# Binding a charged, loop-rich site on 4-oxalocrotonate tautomerase

This site on bacterial 4-oxalocrotonate tautomerase mixes acidic and basic side chains with polar loops and offers little hydrophobic surface. The chemical problem is that water already satisfies such groups well, so a binder has to repay the cost of displacing it.

Target sequence: MPYIHIQVSGDPDDSLAAKIAASASELTARILGKDPALTAVVIDFIAASRWFIAGSVLTASTKRSYHWSVSITDETNTKAEKARYMRDVHEEMNRLLGGVADHSYIYVIDARAAAYGWGGETQEHRYQHA

Starting 65-residue minibinder: SLRAAAARVRTAEDLLGVFRDIEYYLDERGLPHEDFVARRREVFKDGESFADRVAALRAIVDSLQ

Computed backbone of the complex, before any changes:
């Protein structure tokens, strides 16, 4: 049930996207305890000429960047799990991209169970009526 | 109290709220979270009945006494 949307700087690269998606599923399962069978990953590549950090265009840097958003049901993960997740995501993206800017952002979105769902049903409904 | 809150659980929202209360309880007392984390993961496994989820929550709360 996690939804993960990842924006990566650079030209489209389906081989890299597959590697990132595999790592996203693995990290989310191991660190957040989420079922990979219920995990969706969507990856966008954004031209470095349209990506700015501290007012500087990313094409002027040897480093790449990412923006990572993971949606999860609120109250199902601790602060410590989220902090570890953010560290390990940054480390893995640094490895996969061959160097990332420190200002690569991640958002762990704690969604209210009544406002988040998949397959046409809320998490609230799935927890209540399994 | 955690036990009273767990006894009043009627909805999934109530259930999730007690898990929030447990995390605050552990933080306030400087207690480890590892057992809680593992047991909460089991509560939210796909296919568990709501009654079984509530029973598992109550067992977690009881273990904190």
């Amino acid at each position: 049930m996690p939804y993960i949307h990842i924006q990566v700087s650079g030209d489209p690269d389906d081989s890299l996207a597959a590697k990132i998606a595999a790592s996203a599923s693995e990290l989310t399962a191991r660190i957040l305890g989420k079922d990979p069978a219920l995990t969706a990953v969507v990856i966008d590549f954004i031209a470095a000429s349209r990506w700015f950090i501290a007012g500087s265009v990313l094409t002027a840097s040897t480093k790449r960047s990412y923006h990572w958003s993971v949606s999860i049901t609120d109250e199902t993960n601790t602060k410590a799990e989220k902090a570890r997740y953010m560290r390990d995501v940054h480390e893995e993206m640094n490895r996969l991209l061959g160097g990332v800017a420190d200002h690569s952002y991640i958002y762990v979105i704690d969604a209210r169970a009544a406002a988040y769902g998949w397959g046409g049903e809320t998490q609230e409904h799935r927890y209540q009526h399994a | 109290s955690l036990r009273a809150a767990a006894a009043r659980v009627r909805t999934a929202e109530d259930l999730l709220g007690v898990f929030r209360d447990i995390e605050y309880y552990l933080d306030e007392r400087g207690l480890p979270h590892e057992d809680f984390v593992a047991r909460r993961r089991e509560v939210f496994k796909d296919g568990e009945s709501f009654a079984d989820r509530v029973a598992a929550l109550r067992a977690i709360v009881d273990s904190l006494q």

Every structure and binding outcome here was computed rather than measured. Each trial was compared with the parent sequence, meaning the best design up to that point, and only improvements were carried forward.

## The binder's edge loop and helix 2

Variant Glu48→Leu behaved as an improved binder in the predictions and became the parent sequence. Both side chains only grazed target Ala130 from a binder loop. Elsewhere, binder Glu23 lost a like-charge approach to target Glu75, while binder Arg10 lost its backbone hydrogen bond to target Gln128. These shifts did not clearly explain the gain.

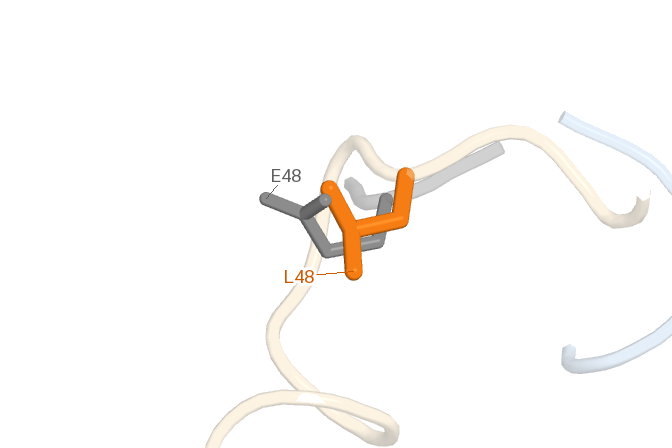
Glu48→Leu, with the old side chain gray and the new one orange; target residues, blue in other close-ups, are too distant to appear. Here and below, any dashes link polar atoms that lie close in one sampled model; a bond that most other predictions lack is treated as absent in the text.

In models of the complex, the Leu16→Arg variant bound far less favorably than the parent sequence. Leucine had rested against target Glu75 and Tyr127, whereas the variant could not be placed reliably. A long, charged side chain may not have fitted, despite the nearby acid.

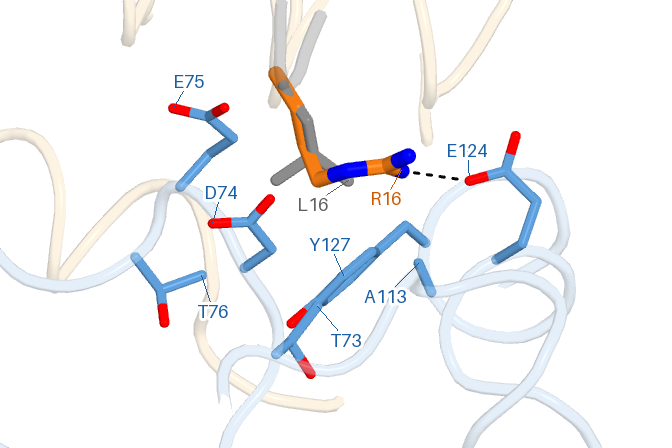
Leu16→Arg among target Glu75, Glu124 and Tyr127.

Glu23→Arg appeared to impair predicted binding. Glutamate had touched target Thr78 and hydrogen-bonded to the target's Lys79 backbone. Arginine paired with target Glu75 instead, and the salt bridges from binder Arg20 to Glu75 and from binder Asp27 to Lys79 disappeared. The new pairing probably cost more than it supplied.

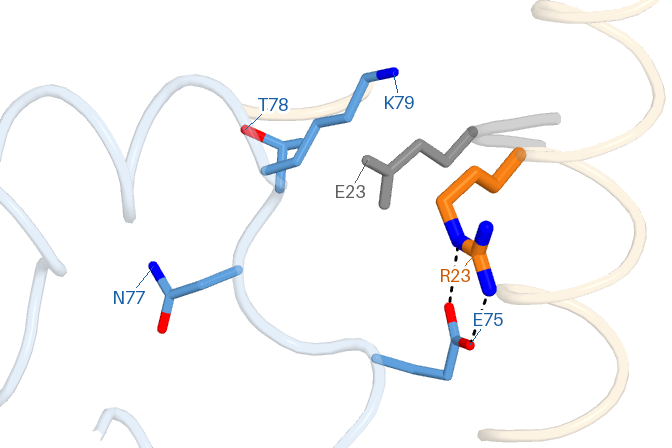
Glu23→Arg beside target Glu75, Thr78 and Lys79.

Computationally, the binder carrying Leu16→Thr bound unfavorably compared with the parent sequence. Threonine still met target Glu75 but no longer reached target Tyr127. Binder Ala12 gained contacts without making up the loss, suggesting that position 16 needed a larger, less polar side chain.

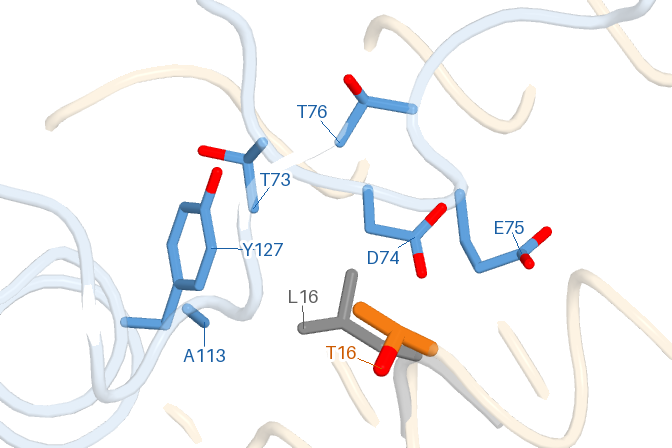
Leu16→Thr near target Glu75 and Tyr127.

Ala12→Val against the parent sequence was a predicted tie. Valine kept contact with target Glu124 and nestled against target Tyr127 and Gln128. However, the backbone hydrogen bond to Gln128 went, as did binder Leu16's contact with Tyr127, so gains and losses plausibly cancelled.

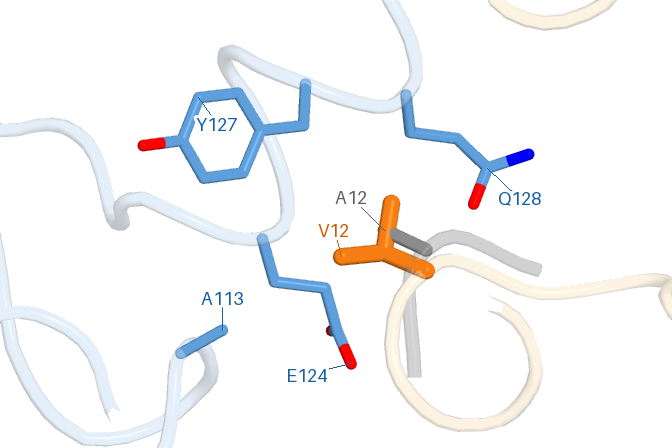
Ala12→Val facing target Glu124, Tyr127 and Gln128.

## Binder helices 3 and 4

Variant Arg40→Gln + Phe44→Leu was predicted to be an improved binder, and both changes were carried forward. Glutamine kept arginine's hydrogen bond to the target's Glu75 backbone and its contact with target Thr76, but gave up target Asn77 and a salt bridge to target Glu81. Leucine covered target Thr76 and Tyr127 as phenylalanine had, while binder Leu16 lost touch with Tyr127. Smaller side chains may have fitted more easily, but the contacts did not explain the gain, and neither change was tested alone.

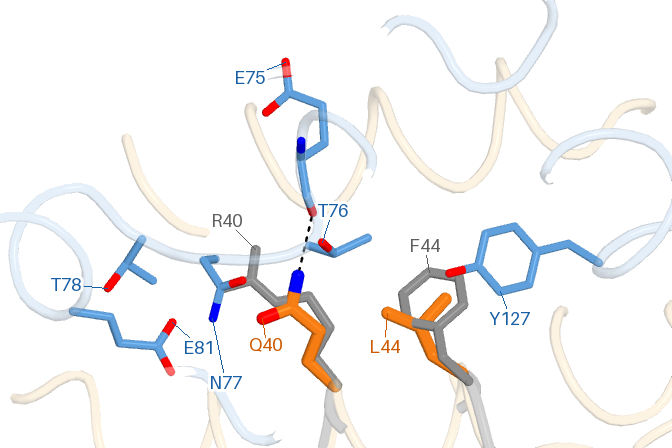
Arg40→Gln + Phe44→Leu with target Glu75, Thr76, Glu81 and Tyr127.

In the modelled complex, the Phe50→Ser variant bound less favorably than the parent sequence. The helix 4 ring had lain against target Gln128, while serine only skimmed that residue and target Tyr127. The ring's broad surface probably mattered, even against a polar partner.

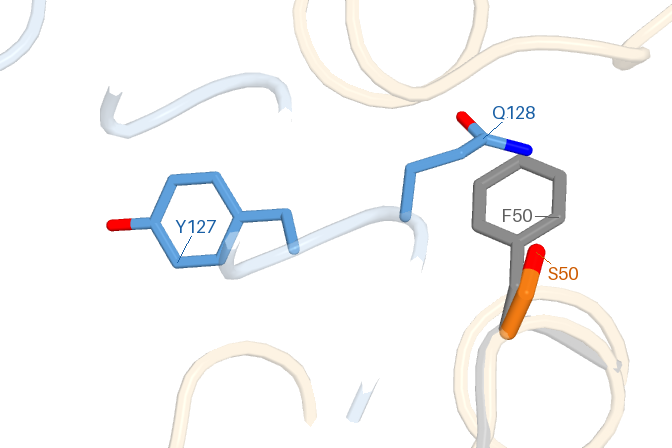
Phe50→Ser next to target Tyr127 and Gln128.

## The acidic positions of binder helix 2

Glu23→Tyr appeared to impair predicted binding severely. The ring leaned on target Glu75 and Thr78, but the hydrogen bond to the target's Lys79 backbone was gone. Binder Asp27 also lost its salt bridge, and binder Val37 and Gln40 lost contact with target Glu81 and Thr76, respectively. The extra bulk may have unseated the neighboring helix too.

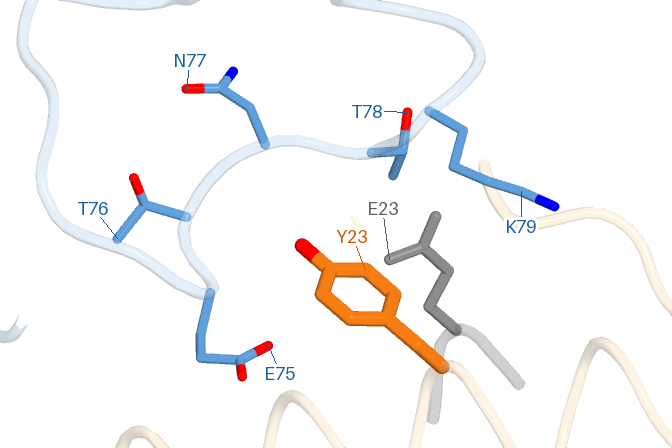
Glu23→Tyr alongside target Glu75, Thr78 and Lys79.

By computation, the binder carrying Glu13→His + Leu16→Ile bound less well than the parent sequence. Glutamate had formed a salt bridge with target Arg112, whereas histidine merely brushed target Glu124. Isoleucine kept contact with target Glu75 and added target Tyr127. The lost charge pair was a likely cause, although isoleucine's branching could also have contributed.

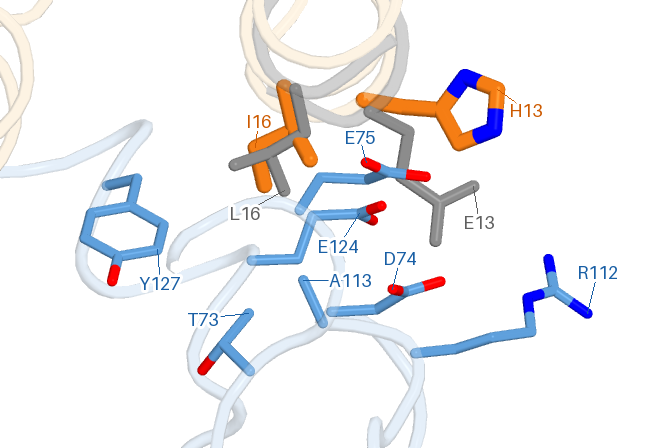
Glu13→His + Leu16→Ile with target Glu75, Arg112, Glu124 and Tyr127.

## Around binder helix 3 and the adjoining loop

Arg41→Lys + Asp46→Glu versus the parent sequence came out about even in predicted binding. Lysine preserved the salt bridge to target Glu81 and the contact with target Gly33, while its hydrogen bond moved from the target's Ile31 backbone to that of Thr76. Binder position 46 traded a like-charge approach to target Asp35 for contact with target Leu38. Both changes conserved charge, which may be why the outcome moved so little.

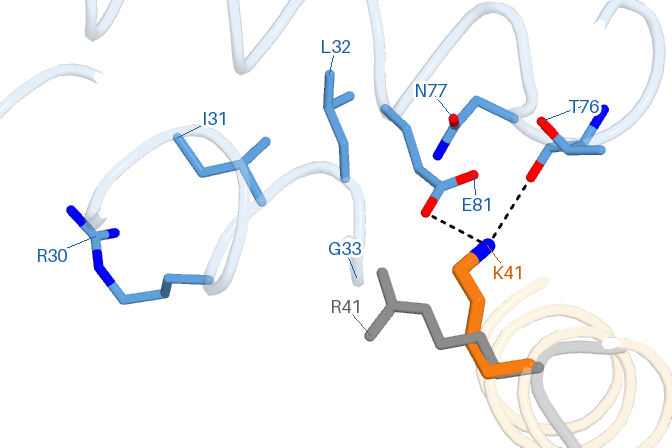
Arg41→Lys amid target Ile31, Gly33, Thr76 and Glu81.

Variant Glu23→Ala + His33→Tyr behaved as a compromised binder in the predictions. Alanine made no lasting contact, while tyrosine settled against target Thr78 and Ala80, where histidine had scarcely reached Thr78. The effects could not be separated, but every replacement of binder Glu23 had now lost the hydrogen bond to the target's Lys79 backbone and fared worse.

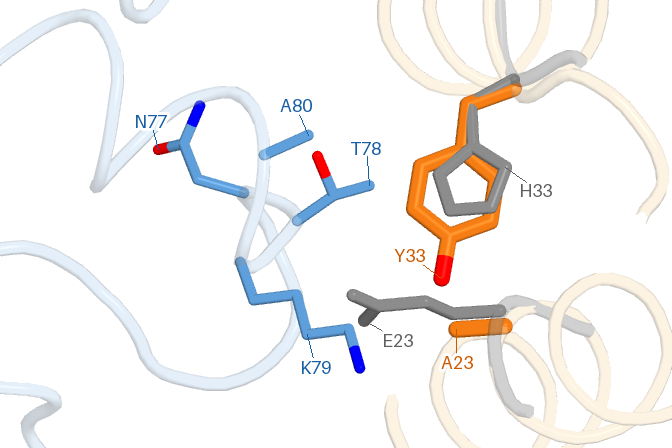
Glu23→Ala + His33→Tyr near target Thr78, Lys79 and Ala80.

Modelled with the target, the Gly47→Lys variant bound about as favorably as the parent sequence. Glycine had only glanced off target Ala130 and lysine found no steady partner, so this loop position seemed to contribute little.

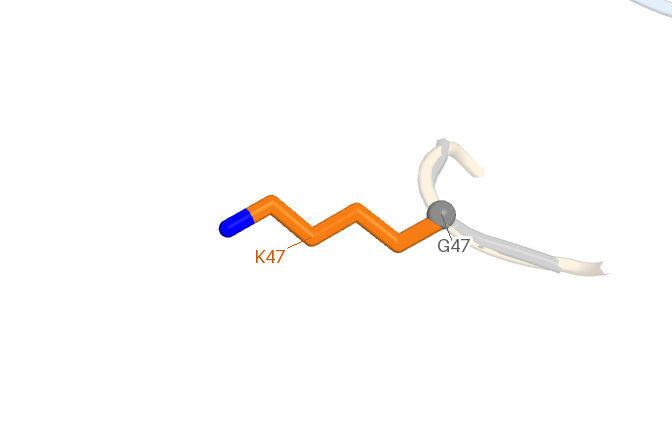
Gly47→Lys, with no target residue near enough to be drawn.

His33→Glu appeared to improve predicted binding and joined the parent sequence. Glutamate turned a marginal touch on target Thr78 into close contact and a hydrogen bond. Carboxylates are good acceptors, and this bond apparently outweighed new like-charge approaches between binder Glu33 and target Glu81, and between binder Glu23 and target Glu75.

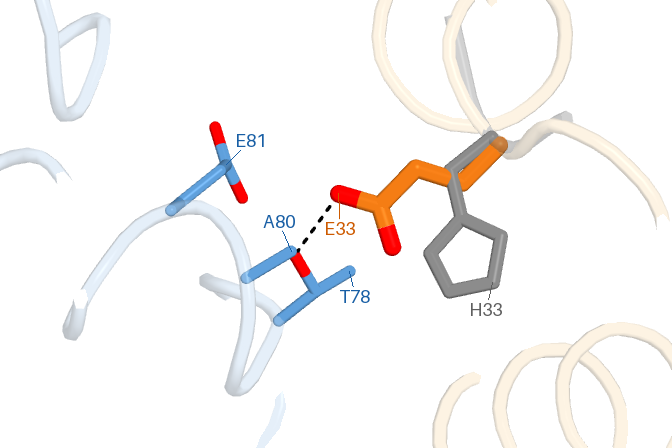
His33→Glu beside target Thr78, Ala80 and Glu81.

## The flanks of the target's central loop

Computationally, the binder carrying Arg53→Ile bound unfavorably relative to the parent sequence. Arginine had stretched from helix 4 to lie against target Tyr127 and hydrogen-bond to its backbone. Isoleucine hardly reached that residue, and its short side chain has no donor, which likely explained the loss.

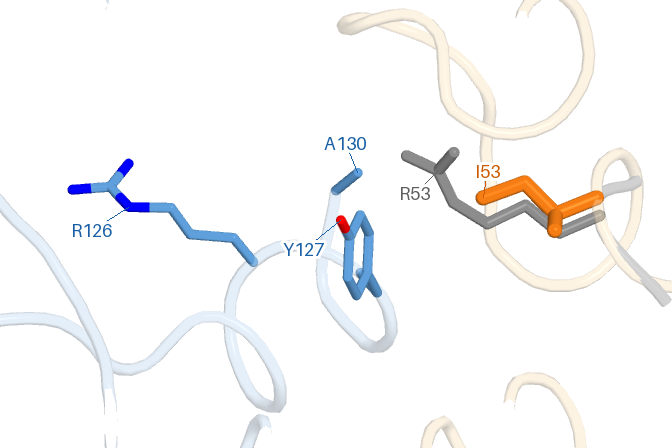
Arg53→Ile near target Arg126, Tyr127 and Ala130.

For Glu13→Gln + Phe19→Trp against the parent sequence, the predicted advantage went to the parent by a wide margin. Glutamine lost the salt bridge to target Arg112 and kept only faint contacts nearby. Either ring at binder position 19 made little contact with target Glu75. The missing charge was again a suspect, but bulky tryptophan might also have disturbed the binder's own packing.

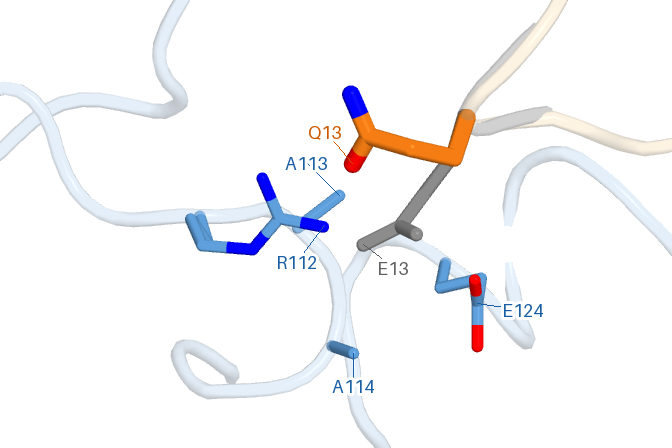
Glu13→Gln facing target Arg112, Ala113 and Glu124.

Variant Arg41→Phe was predicted to be a weaker binder than the parent sequence. The ring still touched target Gly33 but lost the salt bridge to target Glu81 and the hydrogen bond to the target's Ile31 backbone. Together with the tolerated lysine, this suggested a need for a positively charged donor.

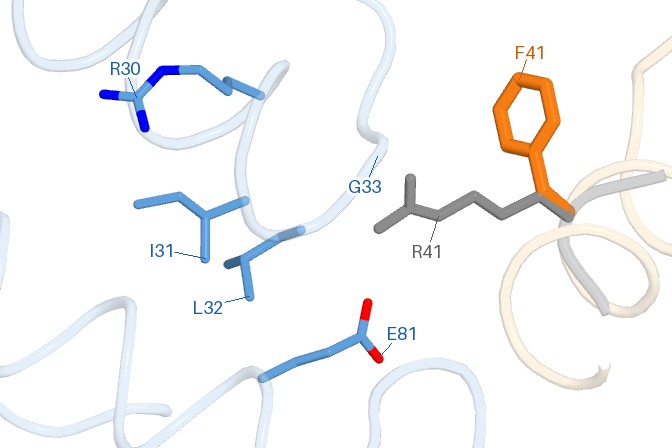
Arg41→Phe with target Ile31, Gly33 and Glu81.

## The whole interface

The best design carried His33→Glu + Arg40→Gln + Phe44→Leu + Glu48→Leu. It was predicted to bind far better than the start, with a confidently modelled interface.

Its sequence: SLRAAAARVRTAEDLLGVFRDIEYYLDERGLPEEDFVARQREVLKDGLSFADRVAALRAIVDSLQ

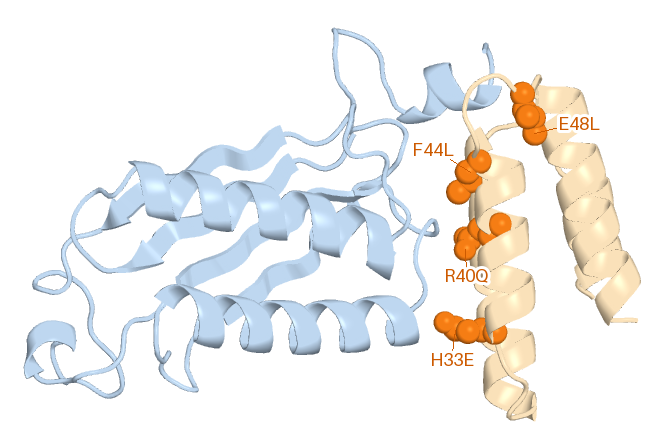
The final complex, with the target pale blue, the binder pale orange and side chains that differ from the start as orange spheres.

The predictions favored well-placed polar groups around the target's central loop: acids at binder positions 23 and 33 to hydrogen-bond with the Lys79 backbone and Thr78, and arginine or lysine at 41 for target Glu81. Binder Arg20 and Asp27 supplied further salt bridges but were never varied. An acid at 13, facing target Arg112, also seemed preferred, though only paired changes tested it.

Around target Thr76, Tyr127 and Gln128, the favored binder had leucine at 16, glutamine at 40 together with leucine at 44, a broad ring at 50 and a long donor at 53. At the edge, leucine was preferred to glutamate at 48. The models argued against a charged or small polar residue at 16, shortening 50 or 53, removing the charge at 41, and replacing a well-paired acid merely because another acid lay nearby.